Interviewer: What surface of human Hikeshi does this minibinder cover? Here are the sequences.

Target: MFGCLVAGRLVQTAAQQVAEDKFVFDLPDYESINHVVVFMLGTIPFPEGMGGSVYFSYPDSNGMPVWQLLGFVTNGKPSAIFKISGLKSGEGSQHPFGAMNIVRTPSVAQIGISVELLDSMAQQTPVGNAAVSSVDSFTQFTQKMLDNFYNFASSFAVSQAQMTPSPSEMFIPANVVLKWYENFQRRLAQNPLFW

Starting binder: SPIQEEFEKLMERAEYYFEFAEKWYELGDKEWALLFFEFAARLFRKAAELAKKNNDPESYKEAIEYAEEAQKYAEEIQKELEK

The predicted pose of the binder on its target:
């Protein structure tokens, strides 16, 4: 039903279902994570009048979970980006996951999704400014993708002196990749939504 | 009274979400704006129901008018997103 994405990591699509209406994703090495994308998988919408409240949980100094309401996903907003980098020492929110032991490792944070009535969701208040504008996040995601592509392609660059005479292989000069990267960055800085 | 206090709490939260939705709309994020205008409308309607139970037609009218305004913004944004 749900997916969870962190930049530079494989997408998670197999949430742990801890109740009929509650789903959890583990976030290992959560201290290195700045943003999380939560989205609805596939073709099954929320039932009419329902949506999803999205929570972030991390272990406090005593190892006890602290849950914070990040925001929401609904049929009208099926994906959302949340900034979690500033929340790792924040105060907890009211939450529906209870004190029951959800399986967790002490150094692992969690994303929780609770399927709820929209009327109930509207009476909650998300912590801080966790919700991130899609415009700003698209720019950041695109920049990270471009950096990743440039670093990857550059790892295959060879100097003229290092090239082997192999007719079955083709090589791209690294400066061509750099020029493309610089031109794309310029276009993105001028218009973050040019695509 | 307890009912009046709950009415005021709902109205305050609905106004918060209405203003929050306006800020998201000004930033160009129509999907967040739509969600929060819809939340505001739901809360204003809930407040109107309390005012009706409390036999307070002035508060009922006020809450319904705000709910309809929030709903109008949500519907306009929905049309923009469908284009």
């Amino acid at each position: 039903m749900f997916g969870c994405l962190v930049a530079g990591r494989l997408v998670q699509t197999a949430a742990q279902q801890v109740a009929e209406d509650k789903f959890v994703f583990d976030l290992p090495d959560y201290e290195s994570i700045n943003h999380v994308v939560v989205f609805m998988l596939g073709t099954i919408p929320f039932p009419e009048g329902m949506g999803g409240s999205v929570y972030f949980s991390y272990p406090d100094s005593n190892g006890m979970p602290v849950w914070q309401l990040l925001g929401f996903v609904t049929n009208g907003k099926p994906s959302a980006i949340f900034k979690i980098s500033g929340l790792k020492s924040g105060e907890g929110s009211q939450h529906p996951f209870g004190a029951m032991n959800i399986v967790r490792t002490p150094s692992v944070a969690q994303i929780g999704i609770s399927v709820e009535l929209l009327d109930s969701m509207a009476q909650q208040t998300p912590v801080g400014n966790a919700a991130v504008s899609s415009v700003d996040s698209f720019t950041q995601f695109t920049q990270k993708m471009l950096d990743n592509f440039y670093n990857f392609a550059s790892s295959f660059a060879v100097s003229q002196a290092q090239m082997t005479p192999s007719p079955s292989e083709m090589f791209i000069p690294a400066n061509v990749v750099l020029k493309w990267y610089e031109n794309f960055q310029r276009r993105l800085a001028q218009n973050p939504l040019f695509w | 009274s307890p009912i009046q206090e709950e009415f005021e709490k709902l109205m305050e939260r609905a106004e918060y979400y209405f203003e929050f939705a306006e800020k998201w709309y000004e930033l160009g994020d129509k999907e967040w704006a739509l969600l929060f205008f819809e939340f505001a409308a739901r809360l204003f309607r809930k407040a109107a129901e309390l005012a009706k139970k409390n036999n307070d037609p002035e508060s009922y009218k006020e809450a319904i008018e705000y709910a309809e305004e929030a709903q109008k913004y949500a519907e306009e944004i929905q049309k923009e997103l469908e284009k």

Designer: It covers the target's Phe72, the nearby Lys77 loop, and a stretch from Leu118 to Ser134. The binder's first helix lies along that stretch, while its second covers Phe72, Lys77 and the target helix around Ala122. Every structure and binding effect we discuss is predicted, not measured.

Interviewer: The first design combines W24Y, W32Y and E38Q. On the binder's first helix, Trp24 touches target residues Ala131 to Ser133. On its second, Trp32 touches the target's Lys77, Ala80, Phe82, Ala131 and Val132, while Glu38 has no steady contact. Do these replacements reduce affinity?

Designer: Yes, predicted affinity decreases, so the starting binder remains the current lead. Tyr24 and Tyr32 hydrogen-bond to the target backbone at Ala131 and Phe72, respectively. Their smaller rings cover less surface, but no replacement can be blamed individually.

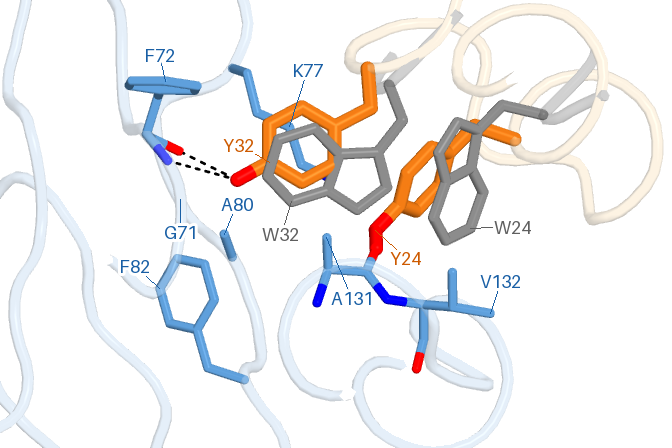
W32Y and W24Y, with old side chains gray, new ones orange, and target residues including Phe72, Lys77 and Ala131 blue. In every panel, a dashed line is a polar contact in that particular model; some don't hold up in repeat predictions, and the text doesn't count them.

Interviewer: I'm curious whether W24Y and W32Y hold the target more firmly when joined by K9Q and F20W, at first-helix positions lacking steady contacts.

Designer: Yes, more firmly in the predictions, and all four carry forward. Tyr24 rests on target Val132, Tyr32 again bonds to Phe72, and binder Tyr16 and Tyr17 gain packing. Neither Gln9 nor Trp20 makes steady contact, though the bulkier Trp20 may help position its neighbors.

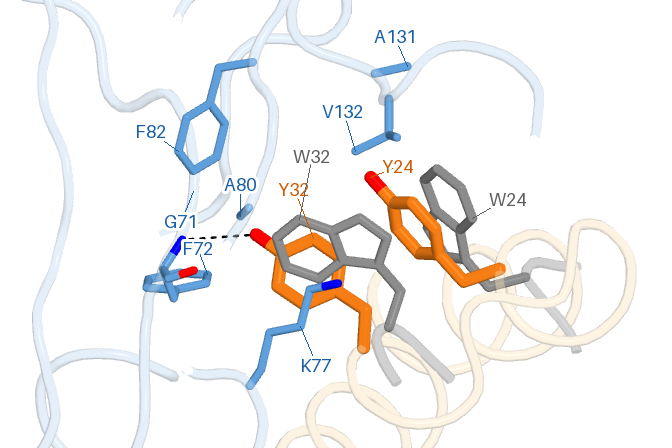
W32Y and W24Y near target Phe72, Lys77 and Val132.

Interviewer: On the second helix, Phe36 touches target Phe72, and Leu43 touches target Ala122 and Gln123. Is combining Q9K, F36Y and L43I deleterious?

Designer: Yes, it is predicted to be severely deleterious. Tyr36 still meets Phe72, while Ile43 keeps only Ala122. Isoleucine's branching might fit poorly here, but these modest contact changes don't explain so large a drop.

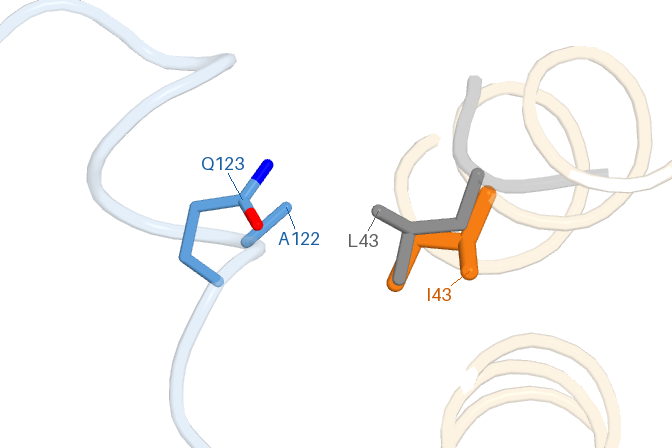
L43I beside target Ala122 and Gln123.

Interviewer: Binder Gln9 and Arg45 have no lasting target contacts. Is the design with Q9K and R45K an improvement over the current lead?

Designer: No, it's computed to be on par, and isn't kept. Neither lysine engages the target, which probably explains the indifference.

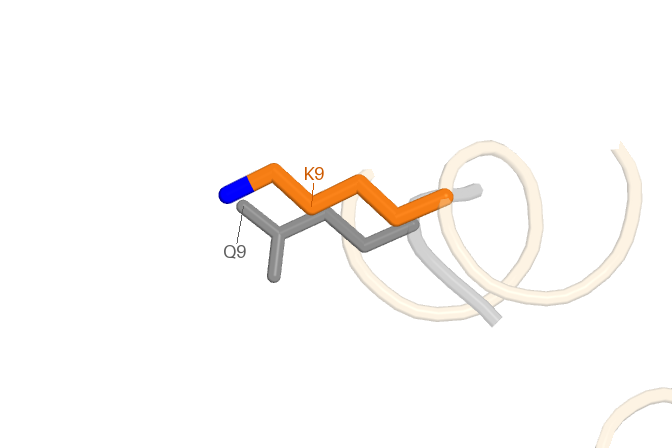
Q9K, with no target residue close enough to draw.

Interviewer: Glu31, early in the binder's second helix, lies against target Gly76 and Lys77. Would E31Q outcompete the current lead?

Designer: Yes, it is expected to, and it takes over. Gln31 keeps that packing and adds a hydrogen bond to the Gly76 backbone. An amide can donate a hydrogen bond where a carboxylate cannot, a likely reason this lone replacement helps.

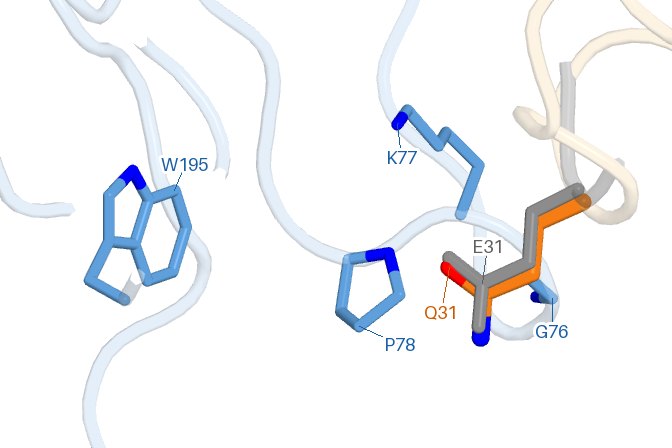
E31Q beside target Gly76, Lys77 and Pro78.

Interviewer: Binder Tyr16 rests on target Thr125 and Pro126, and Gln31 has that backbone bond. True or false: Q9K, Y16R and Q31E together would outperform the current lead.

Designer: False, they are predicted to underperform. Arg16 reaches only Thr125, and Glu31 loses Gly76. Aromatic rings sit well against proline, so either loss could contribute.

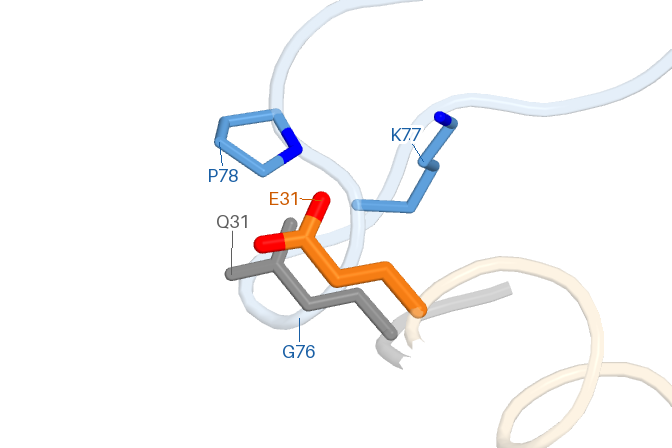
Q31E near target Gly76, Lys77 and Pro78.

Interviewer: Leu27, late in the first helix, just grazes target Ser133. Does L27Y, with Q9K and Q31E, reduce affinity?

Designer: Yes, modelled affinity dips slightly. Tyr27 gains packing against target Val135, while Glu31 again loses Gly76. The larger ring may partly offset that loss.

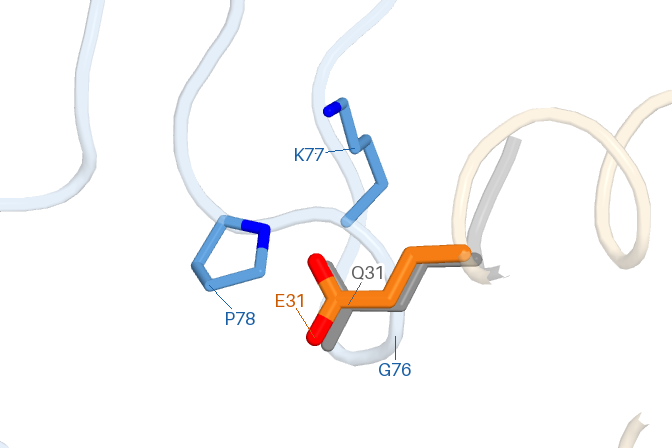
Q31E beside the target loop from Gly76 to Pro78.

Interviewer: Binder Tyr17 touches target Phe72, Ala122, Thr125 and Pro126, and bonds to the Gln124 backbone. Does Y17N, with Q9K and Q31E, leave the target more firmly bound?

Designer: No, far less firmly, by prediction. Asn17 makes just a hydrogen bond to the Ala122 backbone. The accompanying replacements also appear in milder setbacks, so losing a ring that bridges the site is probably the main cost.

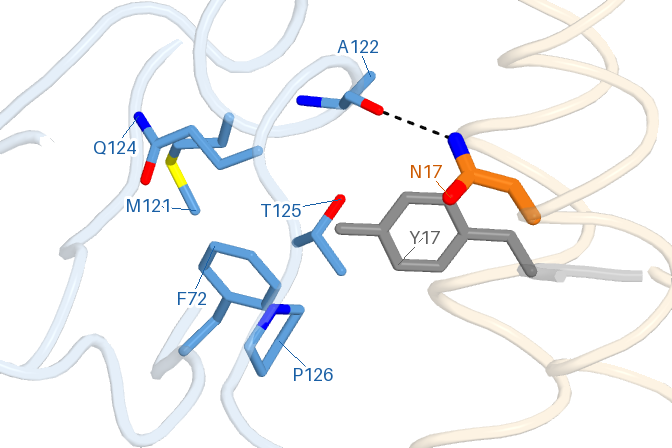
Y17N among target Phe72, Ala122, Gln124, Thr125 and Pro126.

Interviewer: Is Q9R with Q31E deleterious? That changes the binder's noncontacting Gln9 and its partner for target Gly76.

Designer: Yes, it is computed to be deleterious. Arg9 finds no steady partner, and Glu31 touches only Lys77. That again suggests the amide's backbone bond matters.

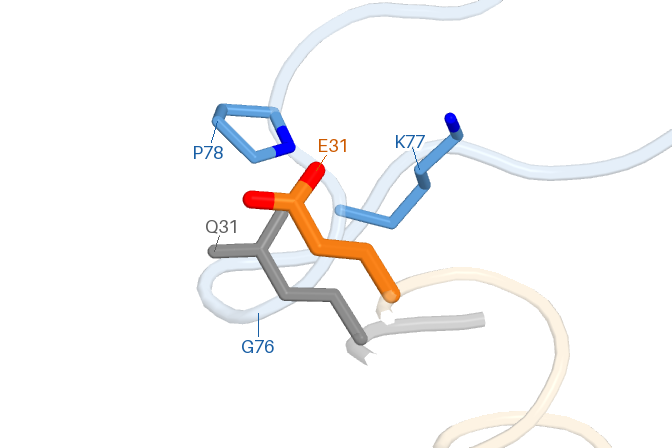
Q31E with target Gly76, Lys77 and Pro78.

Interviewer: Binder Trp20 has no consistent target contact. Is W20I an improvement?

Designer: No, it's a large predicted step backward. Ile20 makes no steady contact either, but binder Tyr16 loses target Thr125 and Pro126, and Tyr17 loses Phe72, although new hydrogen bonds form nearby. I infer that tryptophan braces those neighboring rings against the target.

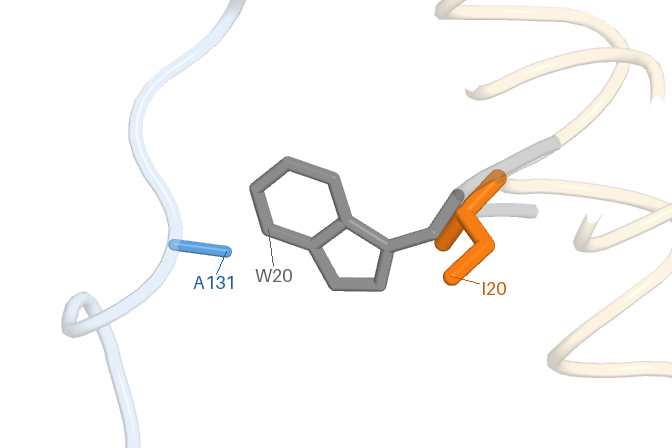
W20I near target Ala131.

Interviewer: Would Y16W with L27W outcompete the current lead, where Tyr16 covers target Thr125 and Pro126 and Leu27 only brushes Ser133?

Designer: Yes, the predictions suggest it would, and both are kept. Trp16 retains the same partners, while Trp27 lies against target Val132 and Ser133 and makes a backbone hydrogen bond with Ser134. Broader rings plausibly cover this loop better, though their contributions aren't separated.

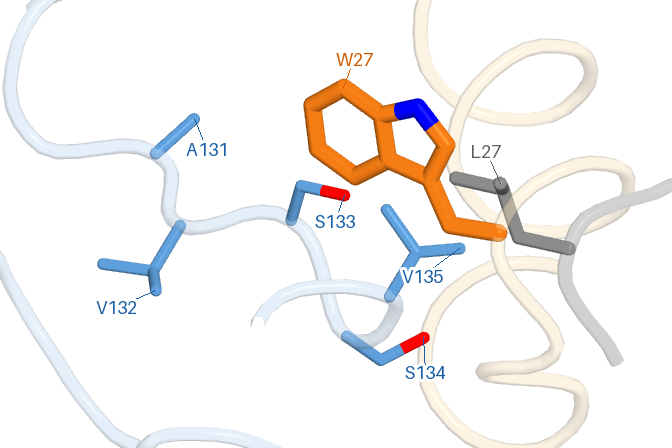
L27W along target residues Ala131 to Val135.

Interviewer: Binder Gln31 still bonds to target Gly76, and Phe36 meets Phe72. True or false: Q31E with F36Y would outperform the current lead.

Designer: False, it is expected to underperform. Tyr36 keeps Phe72, and Glu31 stays against Gly76 and Lys77 but lacks the hydrogen bond. That loss could be enough to account for the result.

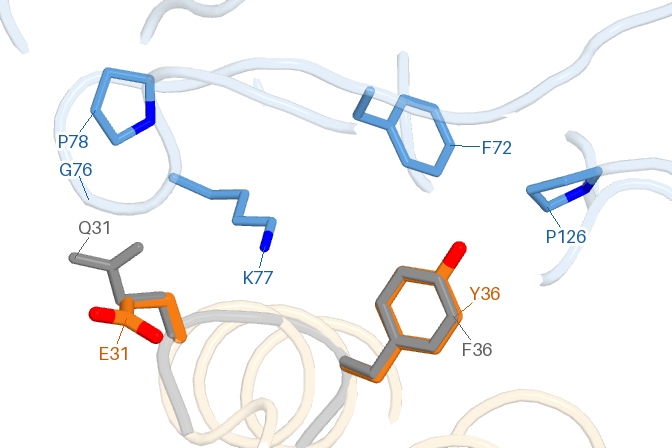
Q31E and F36Y near target Phe72, Gly76, Lys77 and Pro126.

Interviewer: First-helix Lys23 and Glu26 have no regular target partners. Do K23R and E26D reduce affinity?

Designer: No, predicted affinity seems steady, and the current lead stays. Both replacements preserve charge and neither engages the target, so little change makes sense.

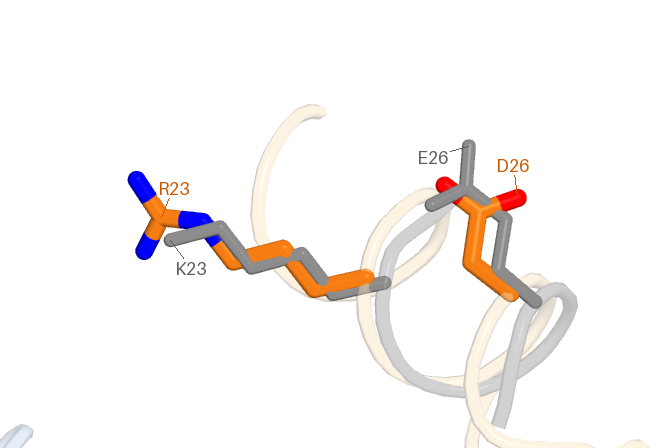
K23R and E26D, with no target residue near enough to show.

Interviewer: Binder Phe36 and Phe39 both touch target Phe72, and Phe39 also meets Leu118, Met121 and Ala122. I'd like your insight on whether F36V with F39N holds the target more firmly.

Designer: No, far less firmly as modelled, and the binder sits differently. Val36 now touches target Met1, and Asn39 bonds to target Gln17 and Glu20. Removing both rings probably dismantles the hydrophobic center that anchors the original arrangement.

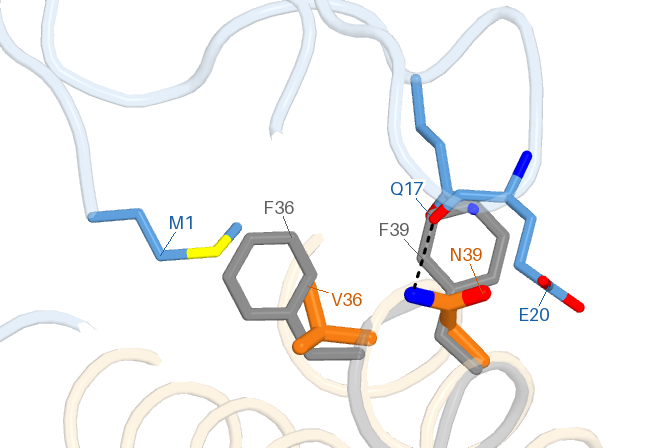
F39N and F36V near target Met1, Gln17 and Glu20, with the old binder laid onto the new pose.

Interviewer: Binder Trp16 covers target Thr125 and Pro126, and Trp27 meets Val132 to Ser134. Is reverting through Q9K, W16Y and W27L deleterious?

Designer: Yes, deleterious in the predictions. Tyr16 keeps the same partners, but Leu27 merely skims target Val135. Reduced coverage of that loop is a likely cause.

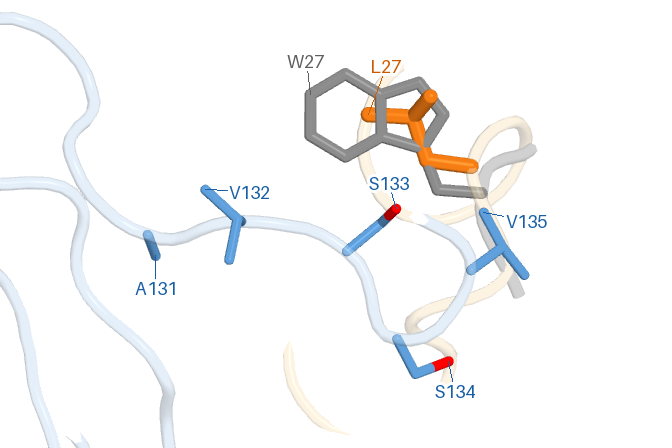
W27L along target residues Ala131 to Val135.

Interviewer: Binder Phe36 sits against target Phe72, and Leu43 against Ala122. Is F36Y with L43V an improvement?

Designer: Yes, a slight predicted improvement, and it becomes the current lead. Tyr36 retains Phe72, Val43 hardly reaches Ala122, and binder Tyr32 gains target Ala80. The contacts offer no clear explanation. Valine branches near the backbone as isoleucine does, so branching alone cannot explain the earlier L43I design.

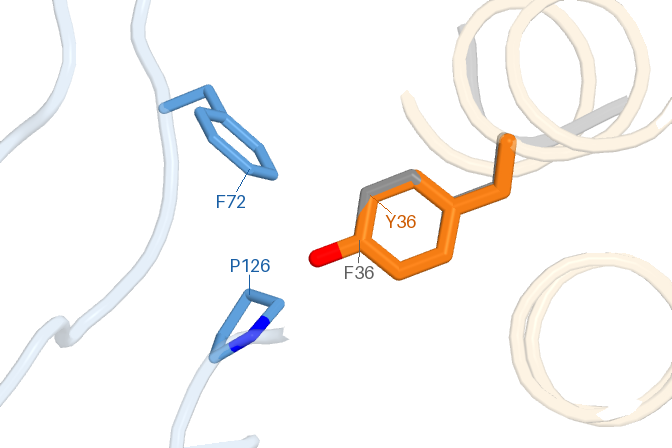
F36Y beside target Phe72 and Pro126.

Interviewer: Binder Phe39 spans target Phe72, Leu118, Met121 and Ala122, while Arg42 touches Leu118 and forms a salt bridge with Asp119. Would F39L with R42Y outcompete the current lead?

Designer: No, it is expected to lose. Leu39 keeps only Phe72 and Ala122. Tyr42 lies against Asp119 and Ala122, trading the salt bridge for a hydrogen bond. Less hydrophobic coverage and the missing charge pair may both matter.

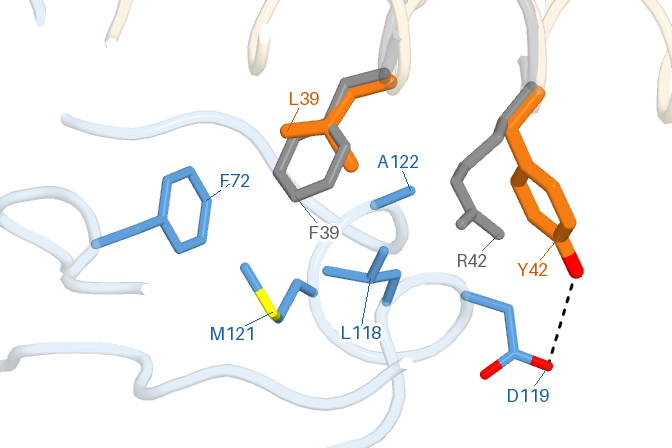
F39L and R42Y near target Phe72, Leu118, Asp119, Met121 and Ala122.

Interviewer: Which design is best overall?

Designer: The one carrying K9Q, Y16W, F20W, W24Y, L27W, E31Q, W32Y, F36Y and L43V. It is predicted to bind far better than the starting binder, with a confidently modelled interface.

Final binder: SPIQEEFEQLMERAEWYFEWAEKYYEWGDKQYALLYFEFAARVFRKAAELAKKNNDPESYKEAIEYAEEAQKYAEEIQKELEK

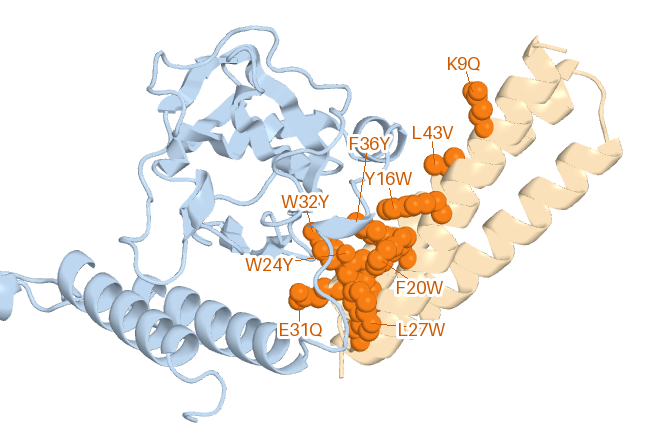
The final complex, with the target pale blue, the binder pale orange, and side chains that differ from the start as orange spheres.

Interviewer: So what does this target want from a binder?

Designer: The predictions favor an aromatic cluster around target Phe72, supplied by binder Tyr17, Tyr32, Phe39 and either tyrosine or phenylalanine at 36. They favor tryptophans at binder positions 16 and 27, taken together, to cover the target's loop residues around Pro126 and Val132. Tryptophan also suits position 20, where it seems to support neighboring rings and, in the final complex, touches target Ala131.

Among polar contacts, they favor binder Gln31 for the target's Gly76 backbone and, less certainly, Arg42 opposite Asp119. Binder positions 9, 23, 26 and 45 appear to matter little for the replacements tried. The changes to avoid, on these predictions, are glutamate at 31 and smaller, nonaromatic side chains at 17, 20, or 36 and 39 together.